# Substitutions in an antibody Fv against a DUF4325 domain-containing protein

Target, a DUF4325 domain-containing protein from a Chloroflexota bacterium: MDIALQAEPLYKDGSRSAGAQFAARLMAYLSESPDNRVVIDFSGVRTLGTGFADEAFGRLFLRLGAATFLSQLTFSNATRTVAASIDRAITMRVDSGASPEQFNNKVDS

Starting Fv, numbered sequentially along the heavy (H:) and light (L:) chains: VH: QVQLVQSGAEVKKPGSSVKVSCKASGYDIIIFIINWVRQAPGQGLEWIGQINAFSGKTNYNAKFQGRVTITVDKSTTTAYMELSSLRSEDTAVYFCAGYLGIQPRNFSPYWGQGTTVTVSS VL: DIQMTQSPSSLSASVGDRVTITCKASQDVSYYLAWYQQKPGKAPKFLIYYIDILRWGVPDRFSGSGSGTDFTLTISSLQPEDFATYFCQQVNSYPFTFGQGTKLEIK

Backbone model:
């Protein structure tokens, strides 16, 4: 599955809620099979909103699990600013030690 | 939380080998690129090499090529750096440093506490 | 190998001072430049990557600038906890070389 993020309606929305919906779509697809792969192309993406990046990538990292995230999800053509935004989103979740259960009650129910 | 914890200090004789361990906890080692960096007393930092724990691919500083071996034991989530044919100039603090392999370059936000290796006769 | 040369090698300053440390690369390293802080007996602490992007949790009195071969770390108002040695590192090309360090001491 290839995703041109600049064209994605949920990215264009850019809200935290849109980030959560984007993550849910990725989670559903990536969890179906270890052979499923997603490539997200960041061409033309200048910025990521903090809430969108947190939900789409930070929380996704915790929910999906690091091994699945790193082996099945690929980012391409990210600028240094966008790459740092993704890194910050994931690092904040990793460094806080928070589980999806602690931060996302919907996931746990 | 990600923690890199290294083995304890070592005193070695010239000509021997040292093997320093670096354990990742909180996450599977497979997700890391692990770099090894040393610092001689009162001196700067020197990059020794790295391993991509997922692929097993290594890159070594040519200065250490032939004397250094970097490995990962995935079952114990532990990375190792072995330096052979030790000389007094190898006396240093040895650090492991790494990142989650999601970053596009080899920046090192996570550091172990360091392992002092003293080479003396 | 890409040589990284820092200036000055040491610097004395007072709390509240503005401090500037430079790093020069022998070849273009693009954006692949980081800054680290190291206190005696401790591991380096990651401060800045991609020249000017602060690591999460780093105080905004730290800033980076530059491009290509010439880079600068600035501390806008020095605090007691900032007395340390500072290193730059390039990660553009193997081997990933560090600057020799700049020791920032209390005046």
């Amino acid at each position: 599955m290839d995703i041109a993020l600049q064209a994605e309606p949920l990215y264009k929305d850019g809200s935290r809620s849109a980030g959560a919906q984007f993550a849910a779509r990725l989670m559903a697809y990536l969890s179906e099979s270890p052979d499923n792969r997603v490539v997200i192309d960041f061409s033309g993406v200048r910025t990521l909103g903090t809430g969108f990046a947190d939900e789409a990538f930070g929380r996704l990292f915790l929910r999906l699990g690091a091994a699945t995230f790193l082996s099945q999800l690929t980012f391409s053509n990210a600028t240094r600013t966008v790459a740092a935004s993704i890194d910050r989103a994931i690092t904040m979740r990793v460094d806080s030690g928070a589980s999806p259960e602690q931060f996302n009650n919907k996931v746990d129910s | 939380q990600v923690q890199l914890v290294q083995s304890g200090a070592e005193v070695k004789k010239p000509g021997s080998s040292v093997k320093v361990s670096c354990k990742a906890s909180g996450y599977d080692i497979i997700i890391f690129i692990i770099n090894w960096v040393r610092q001689a007393p009162g001196q700067g930092l020197e990059w020794i090499g790295q391993i991509n724990a997922f692929s097993g691919k290594t890159n070594y500083n040519a200065k250490f090529q032939g004397r250094v071996t970097i490995t990962v034991d995935k079952s114990t989530t532990t990375a190792y750096m072995e330096l052979s044919s030790l000389r007094s100039e190898d006396t240093a603090v040895y650090f492991c440093a790494g990142y989650l392999g999601i970053q596009p370059r080899n920046f090192s936000p996570y550091w172990g506490q360091g392992t002092t290796v003293t080479v003396s006769s | 190998d890409i040589q990284m040369t820092q200036s000055p090698s040491s610097l004395s300053a007072s709390v509240g001072d503005r401090v500037t440390i430079t790093c020069k690369a022998s070849q273009d390293v693009s954006y692949y430049l980081a800054w680290y802080q190291q206190k005696p007996g401790k591991a380096p602490k990651f401060l800045i990557y991609y020249i000017d992007i602060l690591r999460w949790g780093v105080p905004d009195r730290f800033s980076g600038s530059g491009s290509g071969t010439d880079f600068t770390l600035t501390i806008s108002s020095l605090q007691p906890e900032d007395f340390a040695t500072y290193f730059c590192q390039q990660v553009n090309s193997y081997p990933f070389t560090f600057g020799q360090g700049t020791k920032l001491e209390i005046k």

Every structure and outcome here was computed, and none was measured at the bench.

## Round 1: L:D52Y

Relative to the starting design, the first incumbent, L:D52Y made the Fv a far poorer predicted binder. In CDR-L2, L:Asp52 had formed a salt bridge with target Arg80. The tyrosine variant could not be placed reliably, so the lost charge pairing was only a plausible cause. The incumbent stayed.

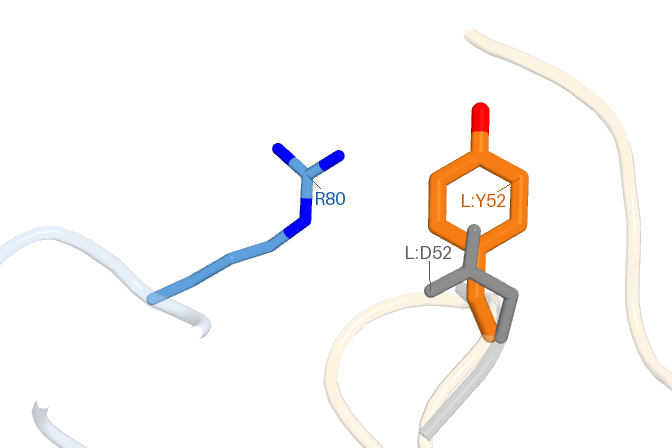
L:D52Y near target Arg80, with the old side chain in gray, the new one in orange and the target in blue. Dashes in these pictures mark polar contacts in a single prediction; the description keeps to bonds found in a majority of the models.

## Round 2: L:Y50Q

Versus the incumbent, L:Y50Q was predicted to bind far worse and was dropped. L:Tyr50, also in CDR-L2, had rested against target Arg80 and Ala83 and made a backbone hydrogen bond to that arginine. No dependable pose emerged with glutamine, which may have lacked the broad packing surface of the ring.

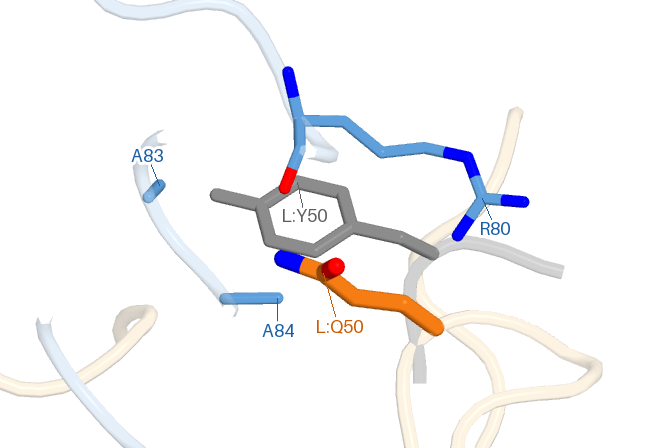
L:Y50Q with target Arg80, Ala83 and Ala84.

## Round 3: H:Q103G

Within CDR-H3, H:Q103G left predicted affinity about the same. H:Gln103 had only grazed target Asp87, and glycine made no persistent contact. The glutamine side chain therefore seemed to contribute little. The incumbent was kept.

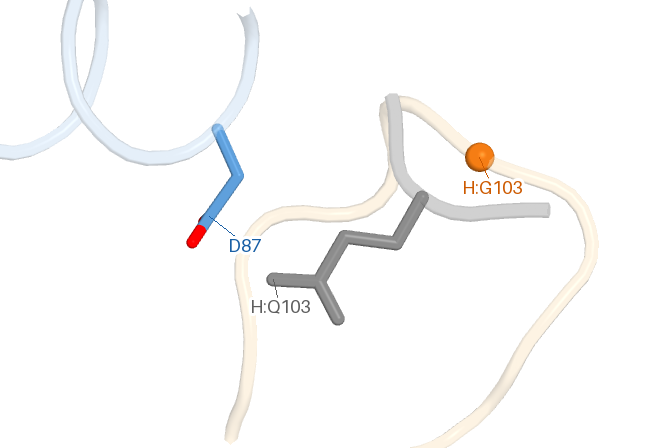
H:Q103G beside target Asp87.

## Round 4: L:Y50E

With L:Y50E swapped in, the Fv ended up a much weaker predicted binder. Glutamate might have complemented the charge of target Arg80, but it removed the ring that had lain against target Arg80 and Ala83, and the resulting pose was uncertain. As with glutamine, a flexible polar side chain appeared to be a poor replacement. L:Tyr50 stayed.

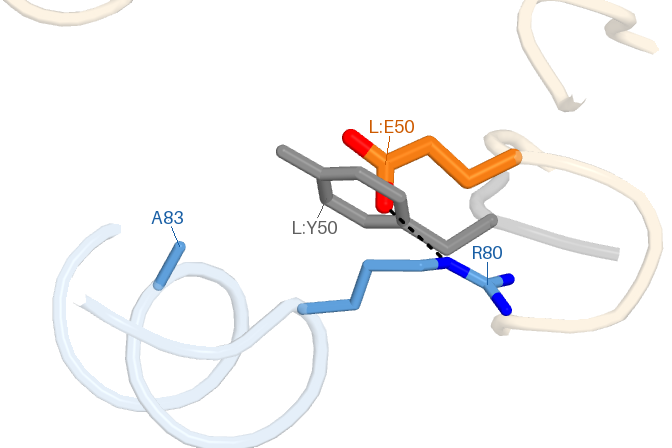
L:Y50E with target Arg80 and Ala83.

## Round 5: L:I53Y

Introducing L:I53Y gave looser predicted binding, and it was not kept. In CDR-L2, L:Ile53 had packed against target Ala84. Tyrosine preserved that contact and added packing and a hydrogen bond with target Thr81, while L:Arg55 gained a hydrogen bond to target Thr91. These gains did not explain the decline.

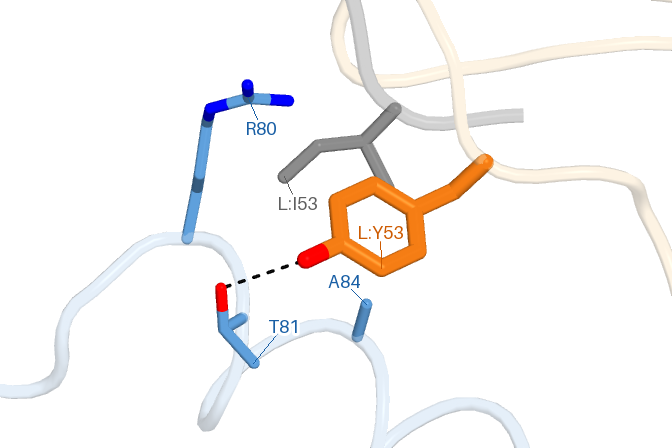
L:I53Y among target Arg80, Thr81 and Ala84.

## Round 6: H:I102E

Relative to the incumbent, H:I102E made the Fv a poorer binder in the prediction. H:Ile102 in CDR-H3 had sat against target Phe69, Leu70 and Ile90. The variant's placement was unreliable, but putting a carboxylate among those hydrophobic side chains would probably carry a desolvation cost. Isoleucine was retained.

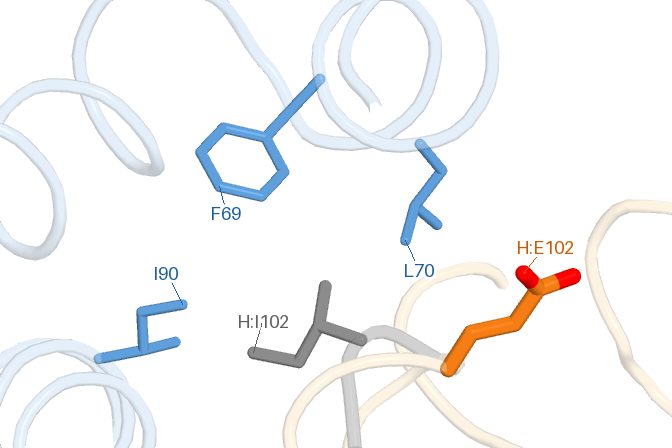
H:I102E with target Phe69, Leu70 and Ile90.

## Round 7: H:Q103F

Versus the incumbent, H:Q103F was predicted to bind better. Where glutamine had merely brushed target Asp87, phenylalanine packed against target Phe75, Ala83, Ile86 and Asp87. H:Ile31 and H:Ile102 also gained contact with target Phe61. The ring apparently filled a largely nonpolar site that neither glutamine nor glycine had used. This variant became the incumbent.

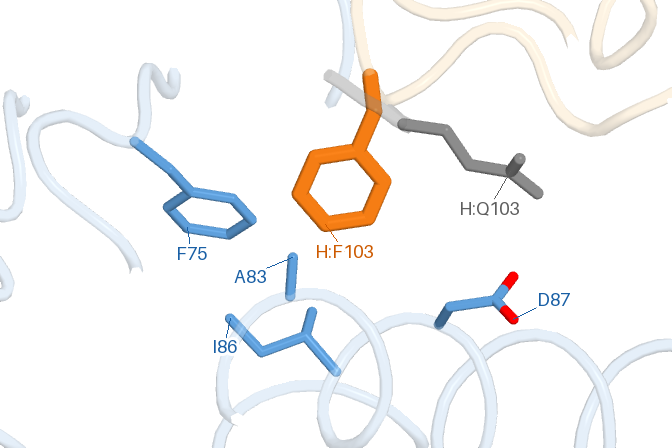
H:Q103F among target Phe75, Ala83, Ile86 and Asp87.

## Round 8: L:W56Y

Within CDR-L2, L:W56Y did not appreciably alter computed affinity. L:Trp56 had leaned on target Arg88. Tyrosine did so too and also reached target Met92, while H:Ile102 lost contact with target Phe61. Either aromatic residue seemed adequate, and the incumbent kept tryptophan.

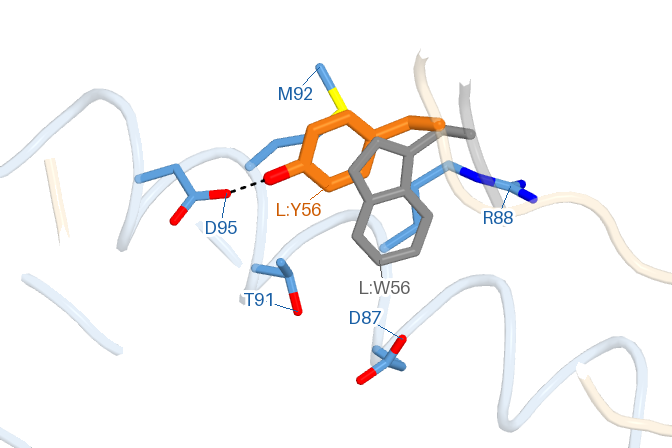
L:W56Y with target Asp87, Arg88, Thr91, Met92 and Asp95.

## Round 9: H:I31E

Swapping in H:I31E left the Fv a far weaker predicted binder. H:Ile31 in CDR-H1 had covered target Phe61, Ala66 and Val94, whose nonpolar side chains offered nothing to offset a charge. That mismatch was a likely cause, although the variant gave no trustworthy pose to confirm it. The incumbent stood.

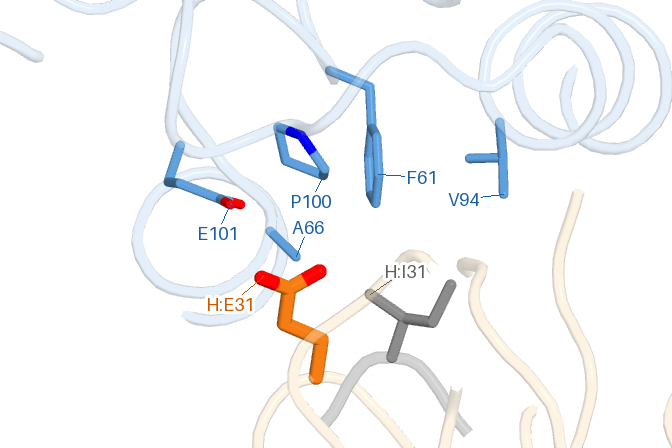
H:I31E with nearby target residues, including Phe61, Ala66 and Val94.

## Round 10: H:L100P

When H:L100P was introduced, predicted binding became much looser. In the incumbent, H:Leu100 of CDR-H3 had packed against target Thr91, whereas the proline variant could not be positioned with confidence. Proline restricts the backbone and lacks an amide hydrogen, so it may have distorted the loop as well as removing leucine's packing. It was discarded.

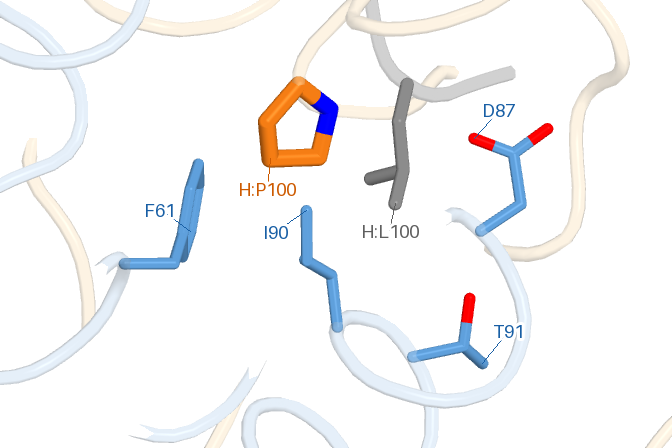
H:L100P with target Phe61, Asp87, Ile90 and Thr91.

## Round 11: L:D52Y

Relative to the incumbent, which now carried H:Phe103, L:D52Y made the Fv a poorer predicted binder. This time tyrosine could be placed, lying against target Arg80 without the salt bridge. L:Tyr50 lost its backbone hydrogen bond to that arginine, L:Trp56 left target Arg88, and H:Ile102 left target Phe61, although H:Tyr27 gained target Leu62. Together with round 1, this suggested that packing on the arginine could not replace pairing with its charge. L:Asp52 stayed.

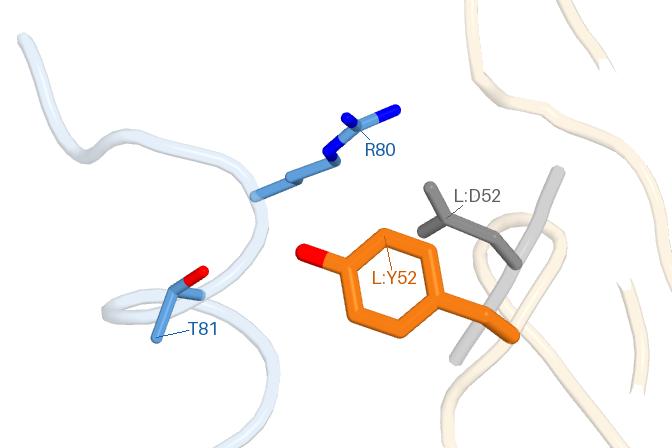
L:D52Y beside target Arg80 and Thr81.

## Round 12: H:Y99G

Versus the incumbent, H:Y99G was predicted to bind far better. H:Tyr99 in CDR-H3 had made only glancing contact with target Asp87, glycine made no lasting contact, and H:Ile102 lost its packing against target Phe61. The contacts thus did not account for the gain. Removing a bulky ring may have relieved crowding or let the loop settle differently. The variant became the incumbent, carrying both H:Gly99 and H:Phe103.

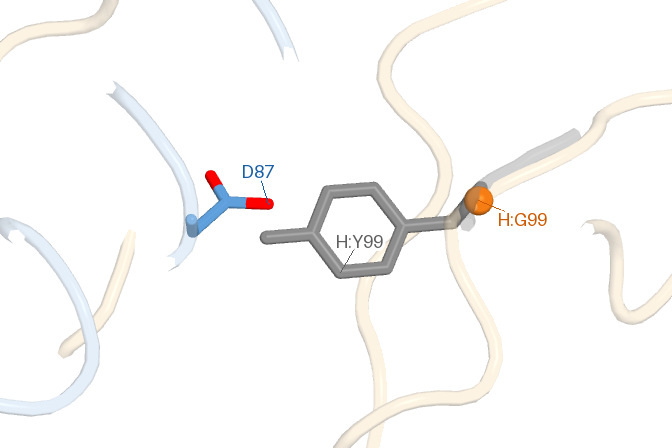
H:Y99G near target Asp87.

## Round 13: H:I102K

Within CDR-H3, H:I102K decreased predicted affinity and was not kept. In this incumbent, H:Ile102 had packed against target Phe75 and Ile90. Lysine instead lay against target Leu70 and hydrogen-bonded to the backbone of target Leu70 and Leu73, while H:Pro104 gained contact with target Asp87. Since both charges had now fared worse, the site appeared to prefer nonpolar packing.

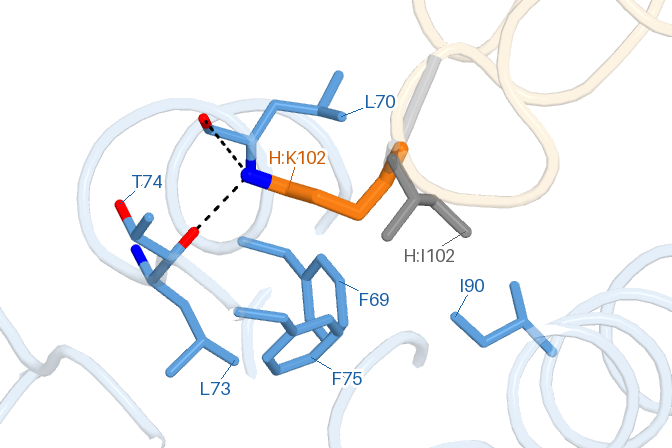
H:I102K with target Phe69, Leu70, Leu73, Thr74, Phe75 and Ile90.

## Round 14: L:Y50E

With L:Y50E swapped into the current incumbent, the Fv again ended up a far weaker predicted binder. Glutamate kept the backbone hydrogen bond and packing with target Arg80 and added a salt bridge to it, while H:Ile31 gained target Ala66. However, tyrosine's contacts with target Ala83 and Ala84 disappeared, and neighboring L:Tyr49 lost its hydrogen bond and packing with target Asp87. The new charge pair apparently could not make up for reduced coverage of the helix, and the incumbent stayed.

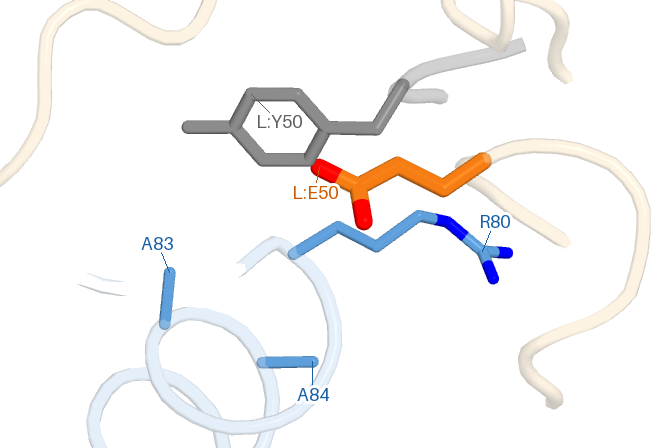
L:Y50E among target Arg80, Ala83 and Ala84.

## Round 15: H:G26M

Introducing H:G26M loosened modelled binding. H:Gly26 in CDR-H1 had scarcely reached target Val94, whereas methionine rested on target Gly97. H:Tyr27 gained a hydrogen bond to the backbone of target Val94 but lost target Phe61. Contact with target Ala66 passed from H:Ile30 to H:Ile31. L:Trp56 picked up target Asp95, while H:Gln1 lost its backbone hydrogen bond with that residue. Replacing a flexible glycine may have shifted the loop unfavorably, and the substitution was dropped.

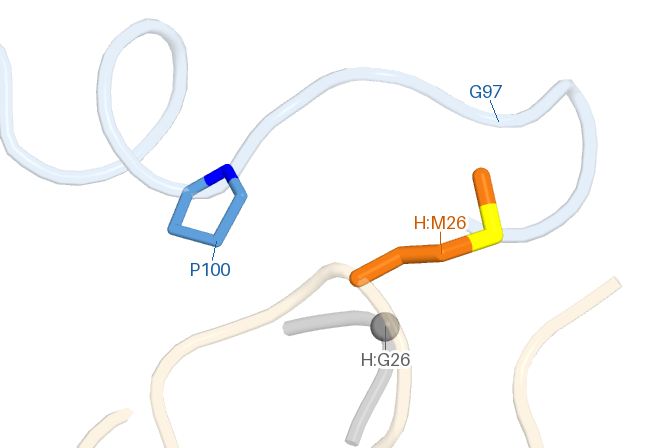
H:G26M with target Gly97 and Pro100.

## The final design

The best design carried H:Q103F and H:Y99G and was predicted to bind far better than the start, with a confidently modelled interface.

Final sequence: VH: QVQLVQSGAEVKKPGSSVKVSCKASGYDIIIFIINWVRQAPGQGLEWIGQINAFSGKTNYNAKFQGRVTITVDKSTTTAYMELSSLRSEDTAVYFCAGGLGIFPRNFSPYWGQGTTVTVSS VL: DIQMTQSPSSLSASVGDRVTITCKASQDVSYYLAWYQQKPGKAPKFLIYYIDILRWGVPDRFSGSGSGTDFTLTISSLQPEDFATYFCQQVNSYPFTFGQGTKLEIK

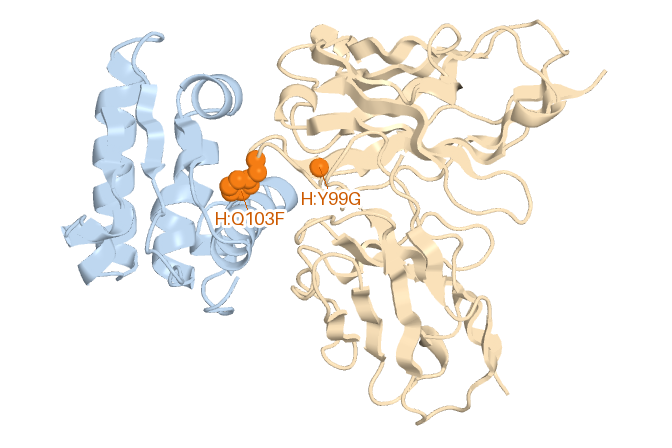
The whole final complex, with the target in pale blue, the binder in pale orange and the side chains that differ from the start as orange spheres.

## What the predictions favored

On the heavy chain, the predictions favored hydrophobic side chains against a mostly helical target surface. In the final model, H:Ile31 met target Phe61 and Val94, H:Leu100 met target Ile90 and Thr91, and H:Ile102 met target Phe75 and Ile90. The aromatic H:Phe103 filled the space by target Phe75, Ala83 and Ile86. Glycine was strongly preferred to tyrosine at H:99, possibly for reasons of loop shape.

On the light chain, they favored an acidic L:Asp52 paired with target Arg80, the aromatic L:Tyr50 across target Arg80, Ala83 and Ala84, and the aliphatic L:Ile53 beside them. Tryptophan and tyrosine served about equally at L:56. The final model also had polar links from L:Tyr49 to target Asp87 and from L:Arg55 and H:Tyr110 to target Asp95, though no substitution tested these.

The predictions disfavored glutamate at H:31, either charge at H:102, proline at H:100, methionine at H:26, glutamine or glutamate at L:50, and tyrosine at L:52 or L:53. Where a new hydrogen bond or salt bridge came at the expense of nonpolar packing, they favored keeping the packing.